Changing a helical minibinder against FliW

The site on flagellar assembly factor FliW from Methylomagnum ishizawai posed a mixed chemical problem. Hydrophobic side chains on strands and loops lay beside exposed backbone and charged loop residues, so a binder had to cover the greasy surface while giving the polar groups suitable partners. All structures were computed, and every gain or loss in binding reflects a model's assessment of the interface, not a measurement.

Target sequence: MQALPTLAFGEQPIDPDTLIHFPEGIIGFEDCTSFKLFHEEGGEELVYWLQSADRPDLSLSVADPVRFGIHYDFALDDREAALIGLEQPEDAQILLVLYKKADQPGIHGAIGAPLVVNVKNRQALQKVLDNIESGALLNALVHAQTH

Starting binder sequence: MKYKKEFLEFLDEAIEELEDSDSPAEKEFYEYLKDLKEVLEEYEDPEELRKELVGFALKYQYLWYELIKNPRSKSIYSRYSKYYNKAMKELRNQ

Folding the sequences together gives this model.
């Protein structure tokens, strides 16, 4: 499959009232396979929430990589594309899991393991990229926190 | 609780496997597993334990992304993940 475009979230919005399915889960929570994506307004800009339907007390913060100038050039292999039924690269929305590192100010993104959501069927996976750092400090979110 | 015994047994094995590692991520995981063992031994109420385990995993979320980049630490993480998720399932059904 050709490399996935890095599309701004909002060009292919994901319906917040429906579930997103991760057949293999998310790193750290591999048995959580159903999430709802919530939009956040006010407070922190462009932070979204993946609320687990499997574990009501688990919510993950995610962000749009385009917001931080991050553009990927990777493709899914045949197994990955089949797993989430991705027929066209343009149907993929990439999102980044956000996290805090202990004893450090700021918010980091899991840039080495982006989420890939098929917006046509709401199937998703988390892809580990071998040649990219596991995480990076996201300057825009750090800037907002120092505000 | 059956899940707790199996989990503690795994933790003892993993802690021993990691004891002399010179990998920064593995050293941090070693400390995490020791702290996790104390939490499992300290908390008797299933609901309180479940909440502690969720919070603990979220607090160390950055560590998982470090561990999966190296074959040895990835293997240990995968075994840990199986026990953690089994415990969470058992505690939810409590």
């Amino acid at each position: 499959m050709q490399a996935l475009p890095t599309l701004a979230f909002g060009e292919q919005p994901i319906d917040p009232d429906t579930l997103i399915h991760f057949p293999e889960g998310i790193i750290g929570f591999e048995d959580c396979t159903s999430f709802k994506l919530f939009h956040e307004e006010g407070g922190e800009e462009l932070v979204y929430w993946l609320q687990s339907a499997d574990r009501p007390d688990l919510s993950l913060s995610v962000a749009d990589p385009v917001r931080f100038g991050i553009h990927y050039d990777f493709a899914l292999d045949d197994r990955e594309a089949a797993l989430i039924g991705l027929e066209q690269p343009e149907d993929a929305q990439i999102l980044l899991v956000l996290y805090k590192k202990a004893d450090q100010p700021g918010i980091h993104g899991a840039i080495g393991a982006p989420l890939v959501v098929n917006v046509k069927n709401r199937q998703a996976l988390q892809k580990v990229l071998d040649n990219i750092e596991s995480g990076a400090l996201l300057n825009a979110l750090v800037h907002a926190q120092t505000h | 609780m059956k899940y707790k015994k199996e989990f503690l047994e795994f933790l003892d094995e993993a802690i021993e496997e990691l004891e002399d590692s010179d990998s920064p991520a593995e050293k941090e995981f070693y400390e995490y597993l020791k702290d996790l063992k104390e939490v499992l031994e300290e908390y008797e109420d299933p609901e309180e334990l479940r909440k502690e385990l969720v919070g603990f995993a979220l607090k160390y979320q950055y560590l998982w992304y470090e561990l999966i980049k190296n074959p040895r630490s990835k293997s240990i993480y995968s075994r840990y993940s199986k026990y953690y998720n089994k415990a969470m399932k058992e505690l939810r059904n409590q």

The 94-residue binder met the site with helix 3 (interface positions 50 to 69) and helix 4 (77 to 92). Each mutant was made from, and compared with, the best design so far, called the reference.

The predicted effect of I68L on binding was negative. In helix 3, Ile68 had touched the target's Ile27 and Val128, whereas leucine kept only Ile27. The binder's Glu66 also came near the like-charged target Glu133, and its Tyr77 stopped packing against target Glu30. Isoleucine's branching probably suited this hydrophobic patch better.

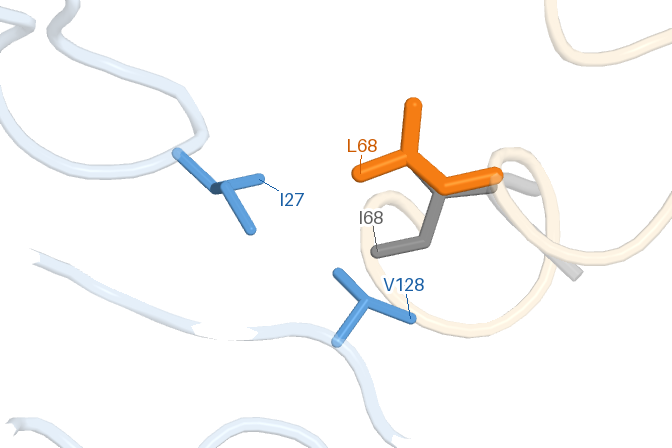
I68L beside target Ile27 and Val128, with the old side chain gray, the new one orange and target residues blue. Dashes in these pictures mark polar contacts in a single prediction; the discussion ignores those that don't recur across predictions.

Y77R had lower predicted affinity than the reference. Tyr77 in helix 4 had hydrogen-bonded to the target's Gly28 backbone and to Glu30, against which it also packed. Arginine might have paired with that glutamate, but the model could not place it reliably, suggesting that the rigid ring mattered for positioning the hydrogen bonds.

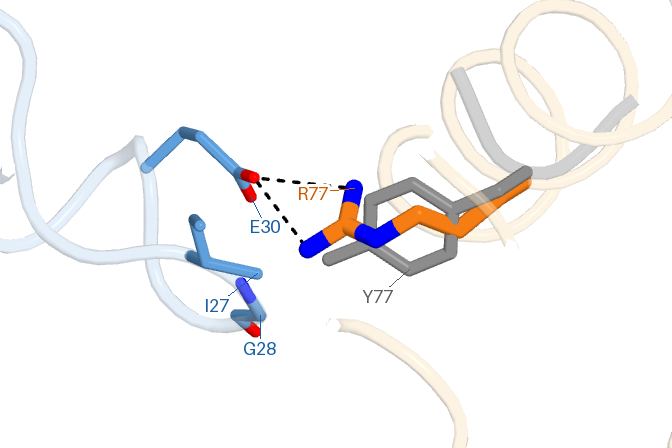
Y77R with target Ile27, Gly28 and Glu30.

E66V seemed to leave predicted affinity intact. Glu66 in helix 3 had hydrogen-bonded to the target's Ser134, which valine only grazed, so that bond apparently contributed little. The change was not kept.

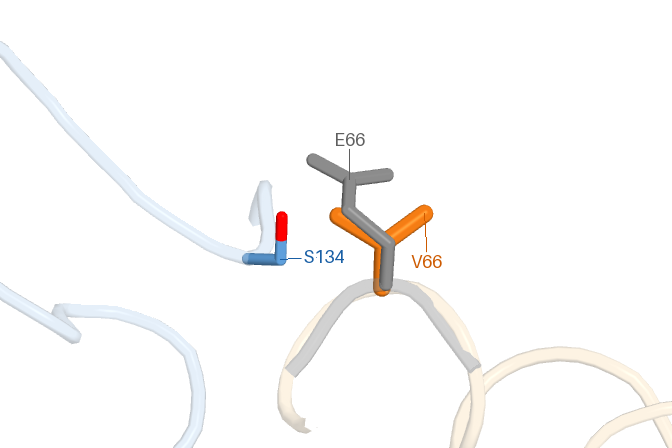
E66V next to target Ser134.

The computed effect of W64Y was strongly negative. Trp64 in helix 3 had rested on the target's Ile27 and Gly28, and the tyrosine mutant had no dependable bound arrangement. A hydroxyl may have been unwelcome against this loop.

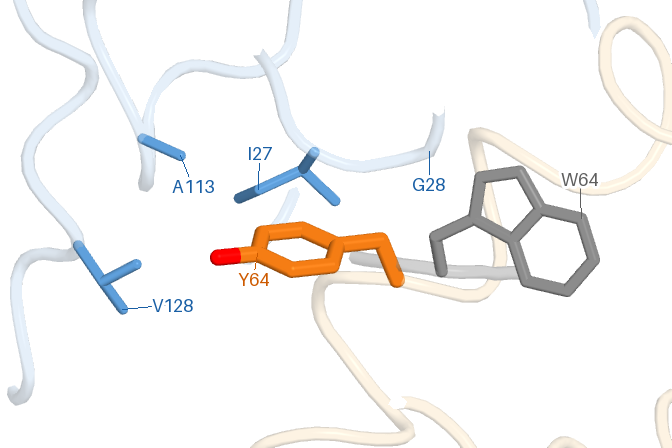
W64Y overlaid on the reference pose, with target Ile27, Gly28, Ala113 and Val128.

For R92K, predicted affinity was similar to that of the reference, which was retained. Arg92, late in helix 4, had hydrogen-bonded to the backbone of target Asp54. Lysine hardly reached that residue, while the binder's Val54 gained packing against target Asp57. The peripheral hydrogen bond looked dispensable.

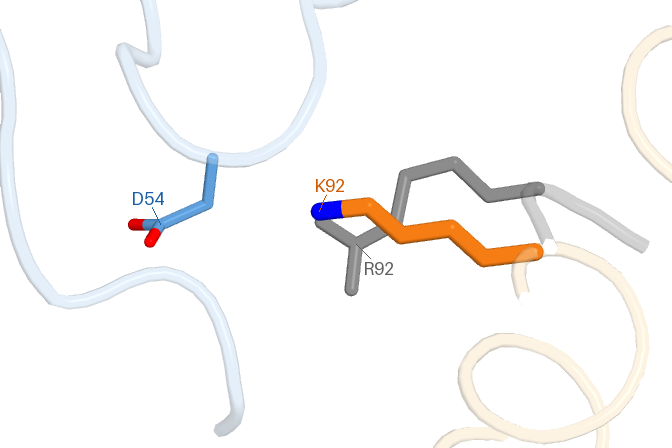
R92K near target Asp54.

L58I appeared to preserve modelled affinity and was not adopted. Both isomers at this helix 3 position packed against the target's Phe29 and Leu58, and the binder's Gln61 picked up contact with Phe29. Either hydrophobic shape seemed adequate.

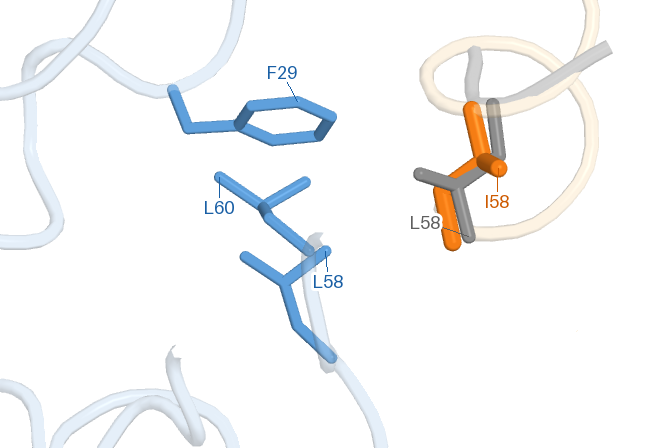
L58I with target Phe29, Leu58 and Leu60.

Y65L had a negative effect on predicted binding. From helix 3, Tyr65 had contacted the target's Ile27, Tyr99, Ala110 and Ala113 and hydrogen-bonded to Gln126. Leucine kept Ile27 and Ala113 and added Ser134, but lost the rest. It probably lacked the reach and the polar tip that this pocket accommodated.

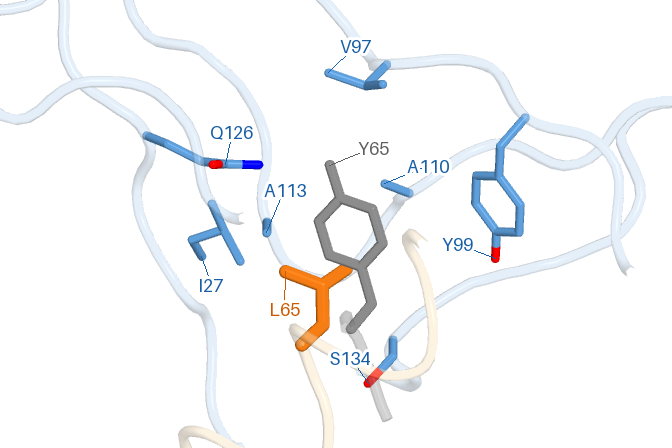
Y65L among target Ile27, Val97, Tyr99, Ala110, Ala113, Gln126 and Ser134.

Y84F gave about the same computed affinity as the reference and was set aside. Either ring at this helix 4 position only brushed the target's Gly28 and Arg55, so the hydroxyl apparently did little in this pose.

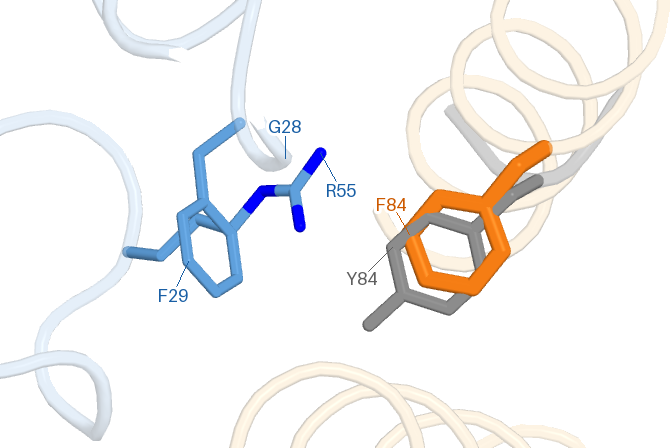
Y84F near target Gly28, Phe29 and Arg55.

Q61E seemed to diminish predicted affinity sharply. Gln61 in helix 3 had packed against the target's Tyr99, and the glutamate mutant could not be docked with confidence. The side chains are nearly the same size, so the likely cost was burying a charge on a largely hydrophobic surface.

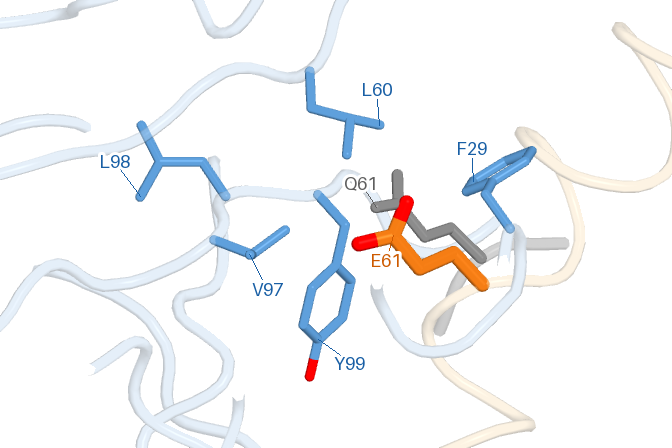
Q61E overlaid on the reference pose, with target Phe29, Leu60, Val97, Leu98 and Tyr99.

The modelled effect of S81Y was strongly negative. Ser81 in helix 4 had hydrogen-bonded to the target's Glu30, and with tyrosine the binding geometry became uncertain. The ring was probably too bulky for a position so close to the loop.

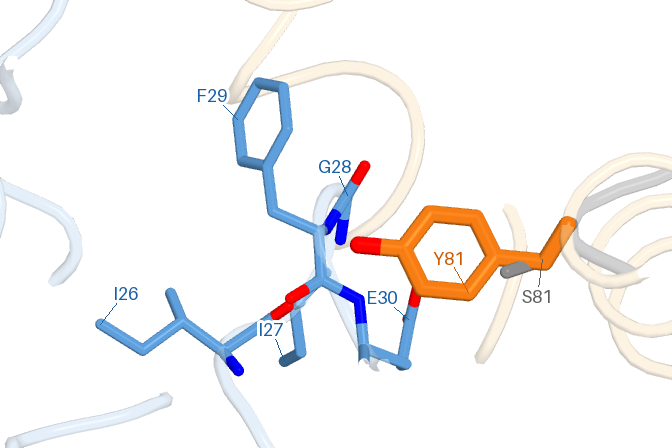
S81Y overlaid on the reference pose, beside the target loop from Ile26 to Glu30.

Predicted affinity for Q61Y was lower than for the reference. Tyrosine kept glutamine's contact with target Tyr99, added Ile27 and Val97, and hydrogen-bonded to Gln126. However, the binder's Tyr65 lost its own bond to Gln126. The new ring may have competed with its neighbor, so extra contacts brought no net benefit.

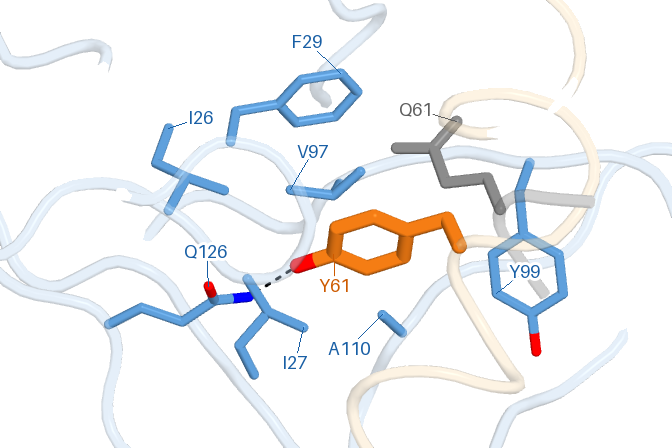
Q61Y with target Ile27, Val97, Tyr99, Gln126 and nearby residues.

Y62F appeared to reduce computed affinity greatly. Tyr62 in helix 3 had lain against the target's Tyr99, Lys101 and Ala102, and the phenylalanine mutant yielded no trustworthy complex. No hydrogen bond had been seen for the hydroxyl, so the contacts did not explain the loss.

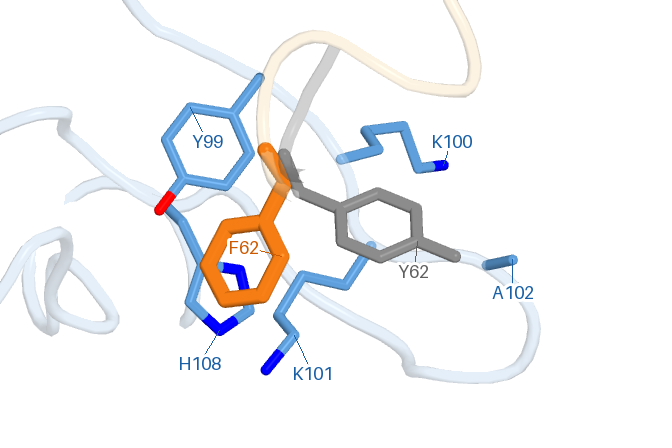
Y62F overlaid on the reference pose, with target Tyr99, Lys100, Lys101, Ala102 and His108.

A57M had a large negative effect on predicted binding. Ala57 in helix 3 had sat against the target's Phe29, and methionine left the placement unresolved. There was probably no room for a long side chain.

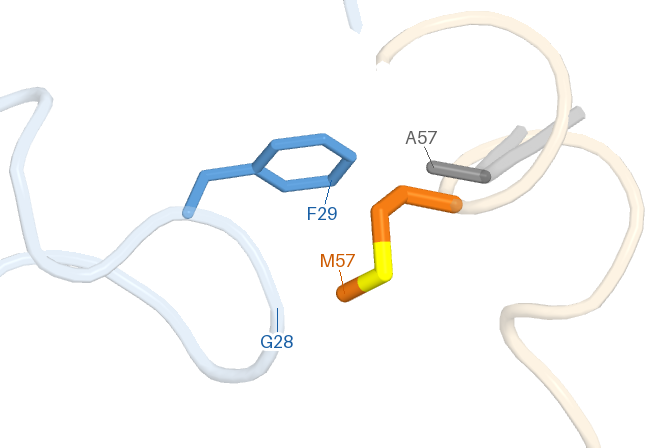
A57M beside target Gly28 and Phe29.

W64S had much lower modelled affinity than the reference. No reliable pose emerged, and serine was presumably too small and polar to replace tryptophan's cover over target Ile27 and Gly28.

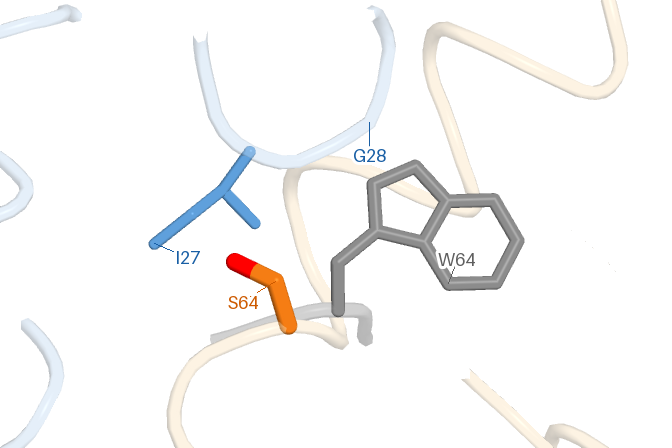
W64S overlaid on the reference pose, with target Ile27 and Gly28.

V54T seemed to enhance predicted affinity and became the reference. Val54 in helix 3 had scarcely touched the target's Asp57. Threonine packed against target Asp57 and Leu58 and hydrogen-bonded to Arg55. The binder's Tyr84 also gained a hydrogen bond to Arg55, and its Asn85 one to target Glu30, although Tyr77 lost its packing on Glu30. A hydroxyl on a side chain of similar size plausibly suited this boundary between hydrophobic and charged surface.

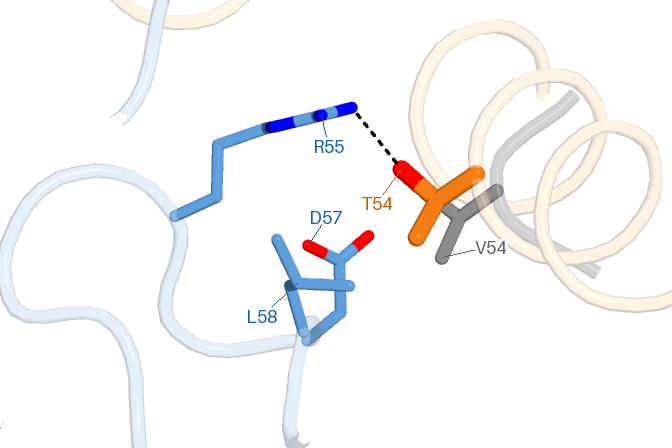
V54T with target Arg55, Asp57 and Leu58.

The computed effect of W64F was positive, and the change was carried forward with V54T. In this reference Trp64 packed only against target Gly28. Phenylalanine did the same, while the binder's Tyr84 gained packing against target Arg55. These contacts explained little of the gain. Together with the tyrosine and serine mutants, both made before V54T, the result suggested a preference for a compact, nonpolar ring.

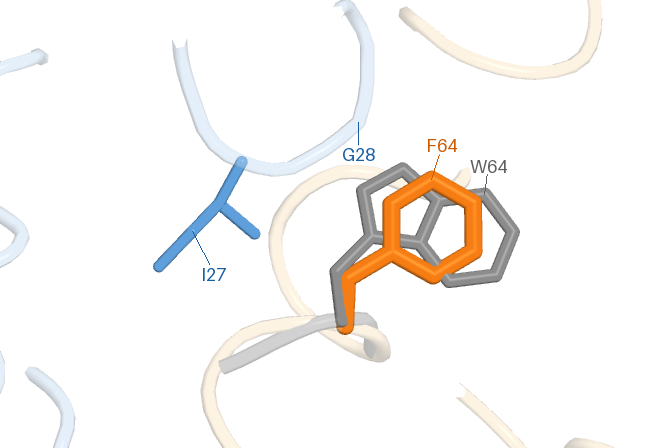
W64F beside target Ile27 and Gly28.

Y84K had higher predicted affinity than the reference and replaced it. Tyr84 had by then packed against and hydrogen-bonded to target Arg55. Lysine instead formed salt bridges with the target's Glu30 and Asp31 and a hydrogen bond to the Gly28 backbone. The binder's Thr54 also gained a hydrogen bond to target Asp57, and its Tyr62 and Met88 gained packing on Ala102 and Asp31, respectively. A flexible cation probably complemented the acidic loop in a way that neither ring could.

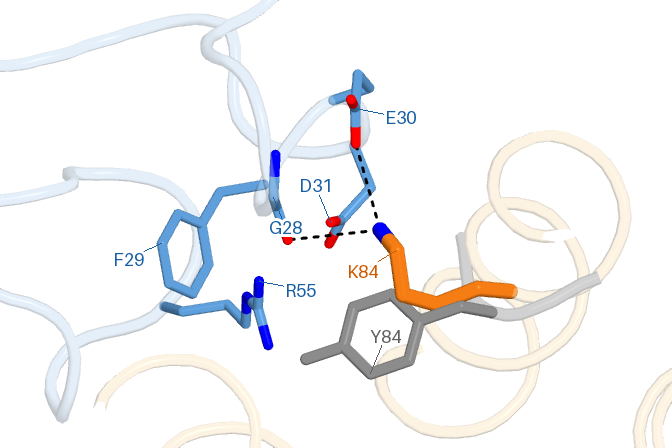
Y84K with target Gly28, Phe29, Glu30, Asp31 and Arg55.

The best design was V54T+W64F+Y84K. It had a confidently modelled interface and was predicted to bind far better than the starting binder.

Final binder sequence: MKYKKEFLEFLDEAIEELEDSDSPAEKEFYEYLKDLKEVLEEYEDPEELRKELTGFALKYQYLFYELIKNPRSKSIYSRYSKYKNKAMKELRNQ

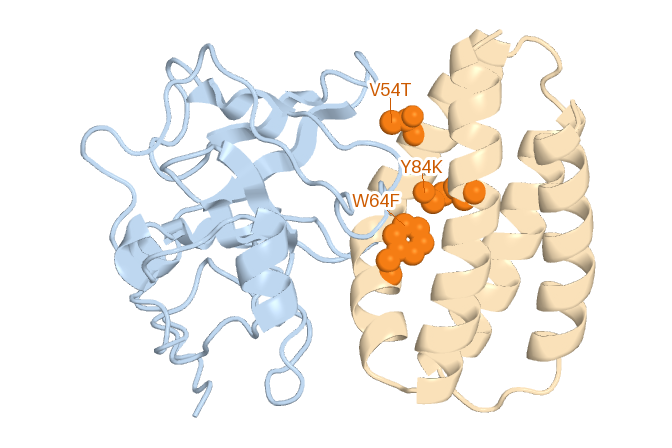
The final complex, with the target pale blue, the binder pale orange and the changed side chains as orange spheres.

Overall, the predictions favored a close-fitting helix 3, with a small Ala57 and an aliphatic residue at 58 against target Phe29, Phe64 over Gly28, and Ile68 against Val128. Neutral Gln61, Tyr62 and Tyr65 were preferred around target Tyr99, with Tyr65 also reaching Gln126. The polar regions called for Thr54 beside target Arg55 and Asp57, and for Tyr77, a small Ser81 and a cationic Lys84 along the loop from Gly28 to Asp31. Binder positions 66 and 92 tolerated the changes tried. The changes to avoid, on these predictions, were added bulk at 57 or 81, an acid or a large ring at 61, tyrosine or serine at 64, leucine at 68, and loss of the tyrosine at 62, 65 or 77.